# Tuning a minibinder against UPF0146 protein AKJ37_00100

The binder covered a surface made mostly of loops, where a proline-rich, nonpolar patch lay among charged side chains. This surface belongs to the target, UPF0146 protein AKJ37_00100 from candidate division MSBL1.

Target sequence: MAQWISENYSTADKIIEIGIGNTPQVISKLKEELENCELIATDIRKVDTPEGVKSVKDDITKPELSFYENADLIFSIRPPPDLHPQLNKIARRVKGDLLIKPADSEESPSWGELVNYRGAAFYILKLS

Starting minibinder, 63 residues: NNETPAEKRARVDEEYKDMLRKVQIRRDEIGSDAGRRAAYQEYRREIDALDAREGMPPRNRYQ

Here is the predicted structure of the unmutated complex.
């Protein structure tokens, strides 16, 4: 997934991960690959993030939209499916692309395009 | 009886945030699809029980 994002968003100015939790591997790889991109990781609680990644505490059910403004891509890894509508709503409000990697096929969003990339499956919704 | 409506909403919201963070972290630690689904279903039962206990309408968190 990280390599796909690096290839398809190589000129992005701002990329945000929602709900980074304990999985920093993707955004860490983006930091290595995307030299001039602002990288932000959000979570419902304040968490530590890799060097060069801004950490933001935000509850996406009551989001501070200013954090998400001008995002070229917003992505989330294994979000609880009940948050899919809120992720969609944030992306649509700021007109940023949205990428969801579901935990499995039963947690797939009802929207976006399926991407199969090097054995990984995820969904991209182009809104920008 | 001394809790205002705003204080109740804040308390219930904090309990919800704790449940959401716990399920997200737990699912990151689980190595199987079945286990991740079970954790999600338990989280759904917990938030439904919270809403029922507090006399709150069911949450429409997904379509």

Initially, the binder's first helix lay against target Ile44, Pro80 and Leu83, while its second met target Arg78, Asp82, Asp104 and Glu106. Every binding outcome here was computed from predicted structures, and nothing was measured. Residues belong to the binder unless identified as the target's.

## Trial 1

With asparagine in place of Gln24, affinity was estimated to be far below that of the starting design. Gln24, on the first helix, had rested on target Pro80. The shorter amide may have fallen short, but no reliable pose emerged to confirm this.

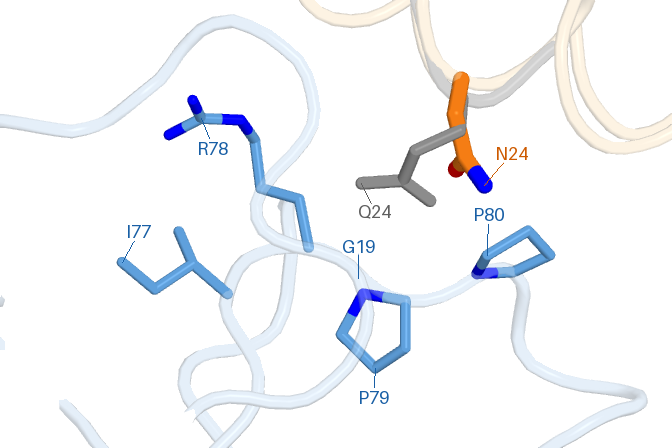
Asparagine (orange) in place of Gln24 (gray), overlaid on the earlier pose near target Arg78, Pro79 and Pro80 (blue). Each close-up shows one of several predicted models, with close polar atoms joined by dashes; only those that persist from model to model count as bonds in the text.

## Trial 2

With tryptophan in place of Glu14 and lysine in place of Arg61, predicted binding deteriorated sharply. Glu14 had made no consistent contact, while Arg61, in the tail loop, had touched target Asp82. The variant could not be placed confidently, and either mutation might have been responsible.

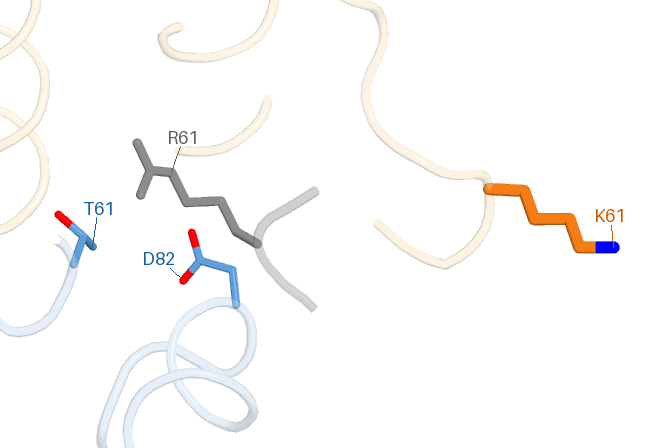
Lysine in place of Arg61, overlaid on the earlier pose near target Thr61 and Asp82.

## Trial 3

The binder bearing leucine in place of Gln24 and asparagine in place of Arg61 was predicted to stick far worse than the current lead. The original residues had touched target Pro80 and Asp82, respectively. With the new pose uncertain, the fate of those contacts was unknown.

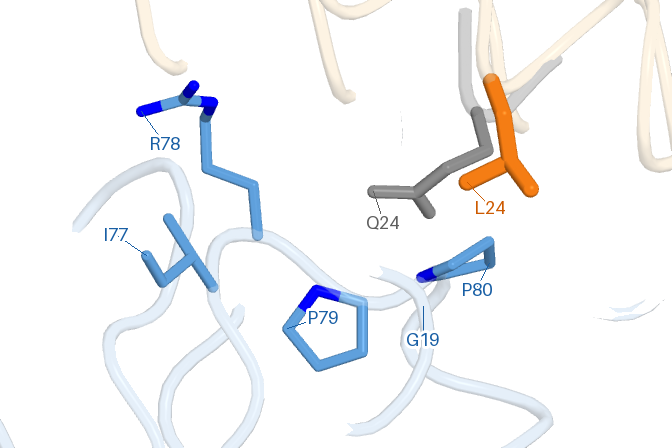
Leucine in place of Gln24, overlaid on the earlier pose near target Gly19 and Pro80.

## Trial 4

Glutamine in place of Tyr16, with methionine in place of Gln24, gave higher predicted affinity, and this variant became the current lead. Position 16 made no steady contact in either form. Where Gln24 had touched only target Pro80, Met24 also reached target Ile44, Ile60 and Leu83, suggesting that a flexible, nonpolar chain suited this hydrophobic patch.

Elsewhere, Arg21 gained a hydrogen bond to target Thr61, and Asp33 a salt bridge to target Arg78. Neither mutation was tested alone.

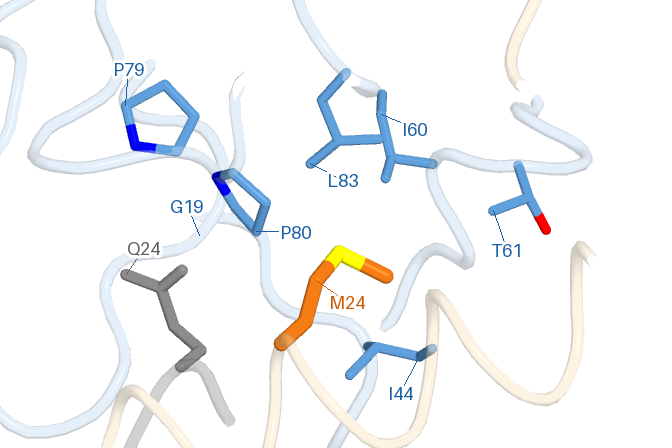
Methionine in place of Gln24, with target Ile44, Ile60, Pro80 and Leu83.

## Trial 5

Arginine in place of Asp28, with histidine in place of Arg36, made a much weaker predicted binder. Asp28 had formed a salt bridge with target Arg45, and Arg36 had lain against target Arg78. Arg28 may have been repelled by target Arg45, though the paired mutations and unresolved pose left this open.

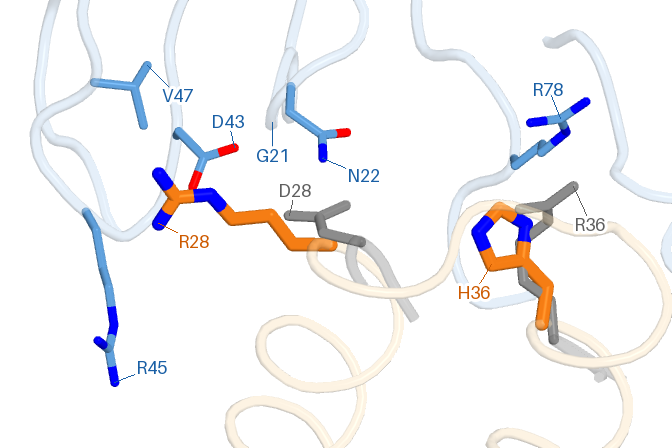
Arginine in place of Asp28 and histidine in place of Arg36, with target Asp43, Arg45 and Arg78.

## Trial 6

With glutamate in place of Asp33, estimated affinity fell far below the current lead's. Asp33, on the second helix, had paired with target Arg78 and touched target Ala103, whereas glutamate only grazed both. Since the charge was unchanged, the extra length probably spoiled the fit.

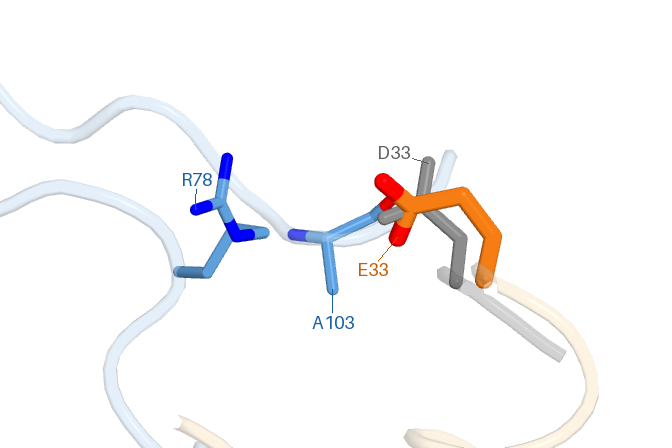
Glutamate in place of Asp33, with target Arg78 and Ala103.

## Trial 7

With tyrosine in place of Asp33, modelled binding deteriorated greatly, and no dependable pose was found. A bulky, neutral ring could not supply the salt bridge to target Arg78, which plausibly contributed.

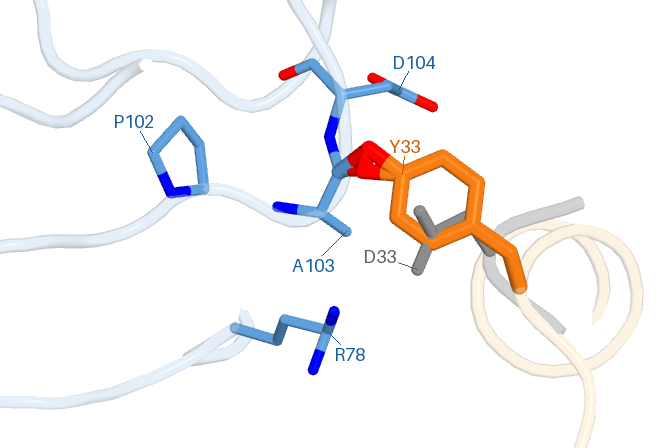
Tyrosine in place of Asp33, with target Arg78, Ala103 and Asp104.

## Trial 8

The binder bearing isoleucine in place of Lys17 and lysine in place of Leu20 was expected to stick far less well. Lys17 had touched target Thr61, and Leu20 had nestled among target Thr61, Pro80, Asp82 and Leu83. Burying a charge there may have been costly, although the pose was uncertain and neither mutation was isolated.

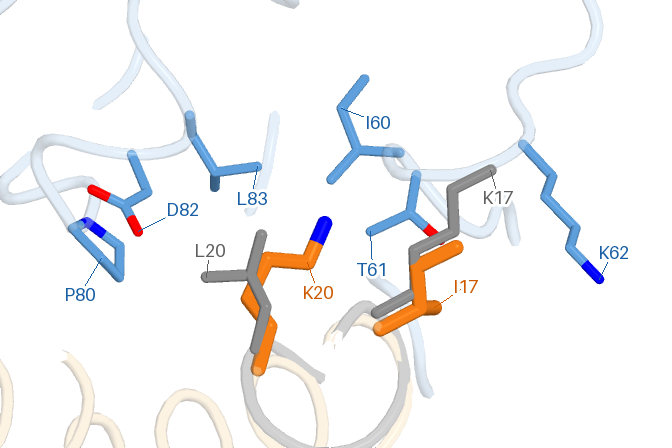
Isoleucine in place of Lys17 and lysine in place of Leu20, overlaid on the earlier pose near target Thr61 and Leu83.

## Trial 9

Tyrosine in place of Arg27 lowered predicted affinity. The first-helix arginine had hydrogen-bonded to the backbone of target Arg78 and formed a salt bridge with target Glu107. Tyrosine kept only the contact with target Pro80, and Met24 lost its hold on target Ile60 and Pro80. The ring apparently could not substitute for arginine's polar links.

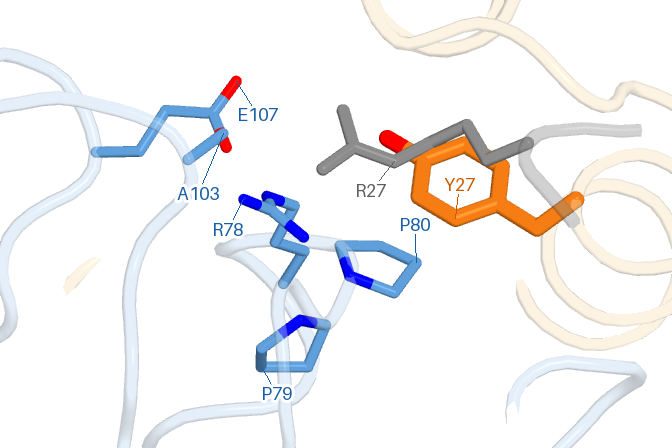
Tyrosine in place of Arg27, with target Arg78, Pro80 and Glu107.

## Trial 10

Histidine in place of Asp28, with isoleucine in place of Arg44, made a stronger predicted binder, which became the current lead. Asp28 had sat near the like charge of target Asp43. His28 instead hydrogen-bonded to that residue and lay against target Gly19 and Gly21, while Glu29 took over the salt bridge to target Arg45.

Ile44 made no steady contact, giving up a salt bridge to target Asp82, whose backbone gained a hydrogen bond from Tyr40. Relief of charge repulsion may have helped, but the two mutations' effects were not separated.

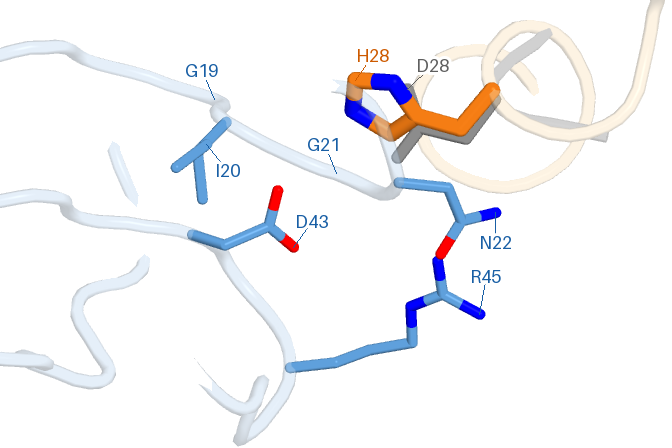
Histidine in place of Asp28, with target Gly19, Gly21, Asp43 and Arg45.

## Trial 11

With tyrosine in place of Gln16 and arginine in place of Ile44, both reversions, affinity was estimated to be lower than the current lead's. Position 16 only brushed target Asp82 either way. Arg44 regained its salt bridge to that aspartate, but Leu20, Val23 and Glu29 lost contacts, perhaps outweighing it.

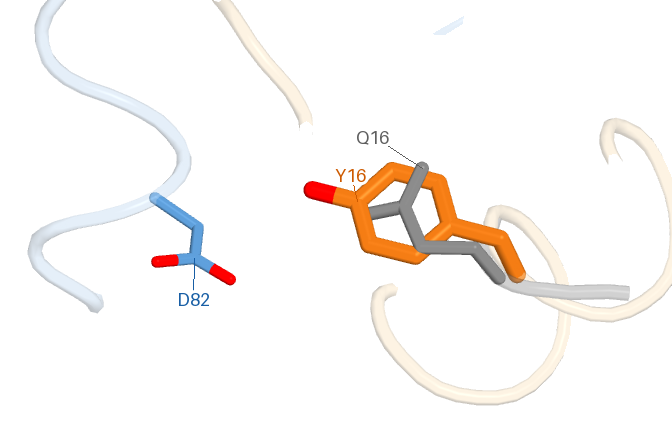
Tyrosine in place of Gln16, with target Asp82.

## Trial 12

With asparagine in place of Glu29 and glutamate in place of Asp33, computed binding deteriorated steeply. The original acids had paired with target Arg45 and Arg78, respectively. Neutralizing one and lengthening the other may have disrupted both bridges, though no trustworthy pose was available.

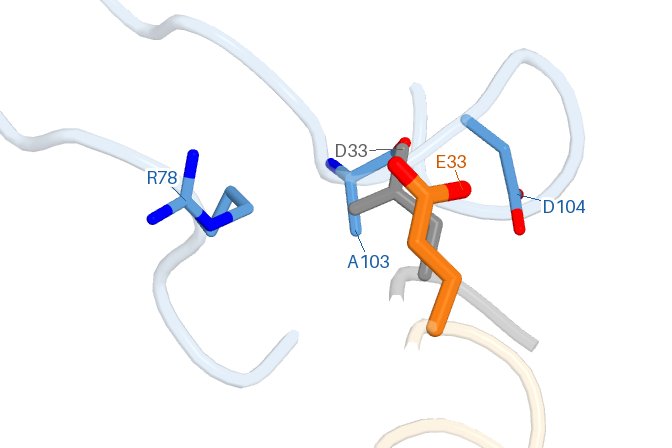
Glutamate in place of Asp33, with target Arg78, Ala103 and Asp104.

## Trial 13

The binder bearing histidine in place of both Lys17 and Arg37 was predicted to stick far worse. Position 17 still touched target Thr61. Arg37 had leaned on target Glu106, and His37 added contact with target Asp104 and a hydrogen bond to target Glu107, while Glu29 lost its salt bridge. These contacts did not readily explain so large a drop, though losing positive charge beside an acidic loop may have mattered.

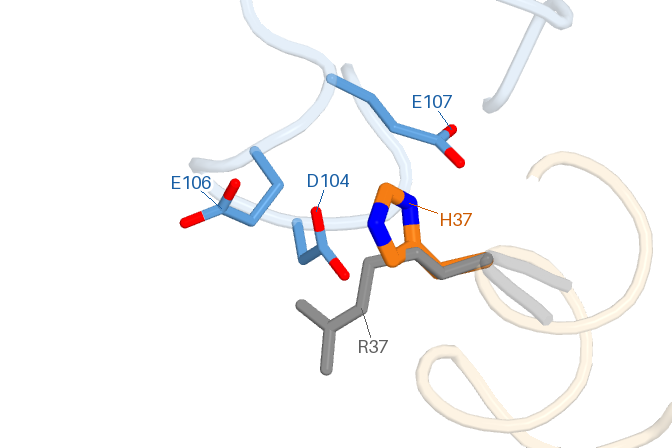
Histidine in place of Arg37, with target Asp104, Glu106 and Glu107.

## Trial 14

Lysine in place of both Leu20 and Arg36 gave far lower predicted affinity and no clear pose. Leu20 had touched target Thr61, Asp82 and Leu83, and Arg36 had met target Arg78. As in trial 8, charge at position 20 was a plausible cause, again confounded by a second mutation.

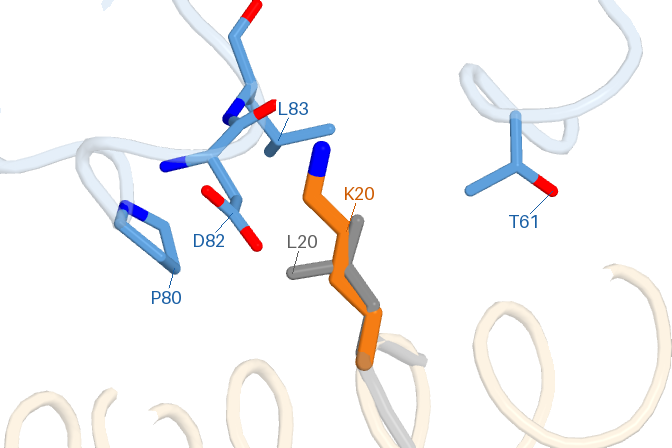
Lysine in place of Leu20, overlaid on the earlier pose near target Thr61, Asp82 and Leu83.

## Trial 15

Glutamate in place of Asp33, tried alone on the newer lead, made a weaker predicted binder. Contact with target Ala103 survived, but the salt bridge to target Arg78 did not, again suggesting that the shorter acid had the better geometry.

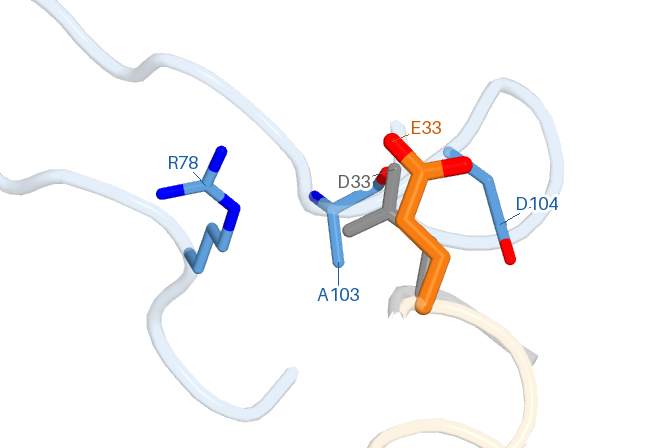
Glutamate in place of Asp33, beside target Arg78, Ala103 and Asp104.

## Trial 16

With phenylalanine in place of Leu50, affinity was estimated to be higher, and the variant became the current lead. Neither side chain at this second-helix position steadily touched the target. However, Lys17 gained a hydrogen bond to the backbone of target Thr61 and contact with target Lys62, and Arg59 gained a salt bridge to target Asp82. The effect was presumably indirect, perhaps through packing within the binder.

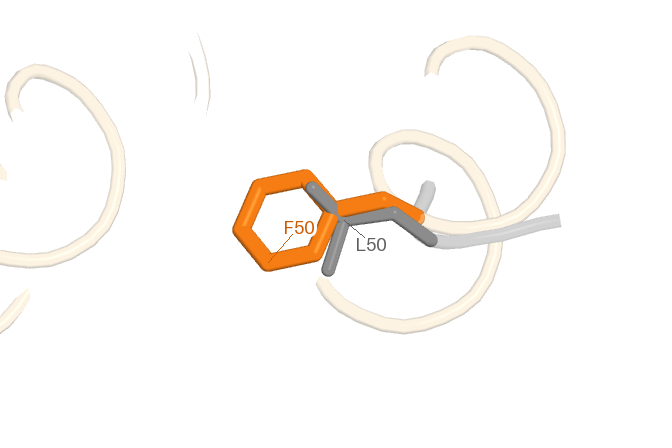
Phenylalanine in place of Leu50, with no target residue near enough to draw.

## Trial 17

With methionine in place of Leu20 and histidine in place of Met24, predicted binding deteriorated severely. Both original residues had rested on target Pro80 and Leu83. A rigid, polar ring may have suited that patch poorly, but the pose was unresolved and Met20 could also have contributed.

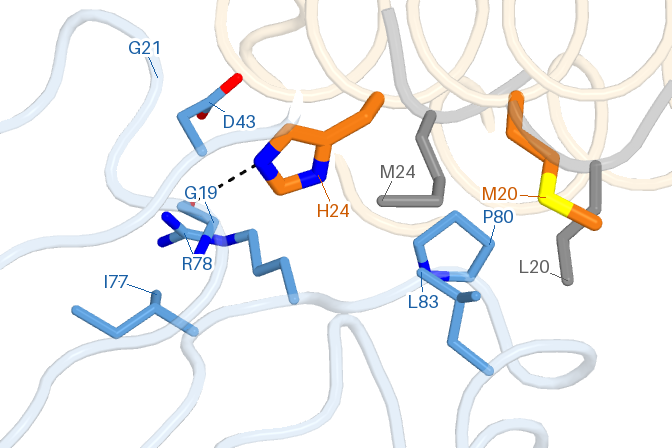
Methionine in place of Leu20 and histidine in place of Met24, with target Pro80 and Leu83.

## The final design and what the target wants

The best design came from trial 16. It carried Gln16, Met24, His28, Ile44 and Phe50, and was predicted to bind far better than the start, with a confidently modelled interface.

Final sequence: NNETPAEKRARVDEEQKDMLRKVMIRRHEIGSDAGRRAAYQEYIREIDAFDAREGMPPRNRYQ

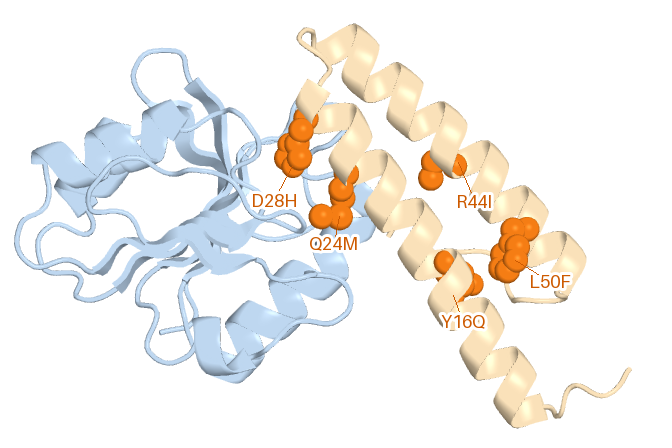
The final complex, with the target pale blue, the binder pale orange and side chains differing from the start as orange spheres.

The predictions favored a nonpolar center, with Leu20 and a long, flexible Met24 over target Pro80 and Leu83. Around it, they favored Arg27 reaching target Glu107, a short acid at position 33 facing target Arg78, and a design pairing His28 with target Asp43 and Glu29 with target Arg45. Arg37 met the target's acidic loop, while Tyr40, Tyr43, Arg59 and Arg61 surrounded target Asp82. Away from the interface, phenylalanine was preferred to leucine at position 50.

The clearest things to avoid, by these predictions, were asparagine at position 24, tyrosine at 27, and glutamate or tyrosine at 33. Lysine at 20 and histidine at 24 or 37 also looked unfavorable, although that evidence came only from paired mutations.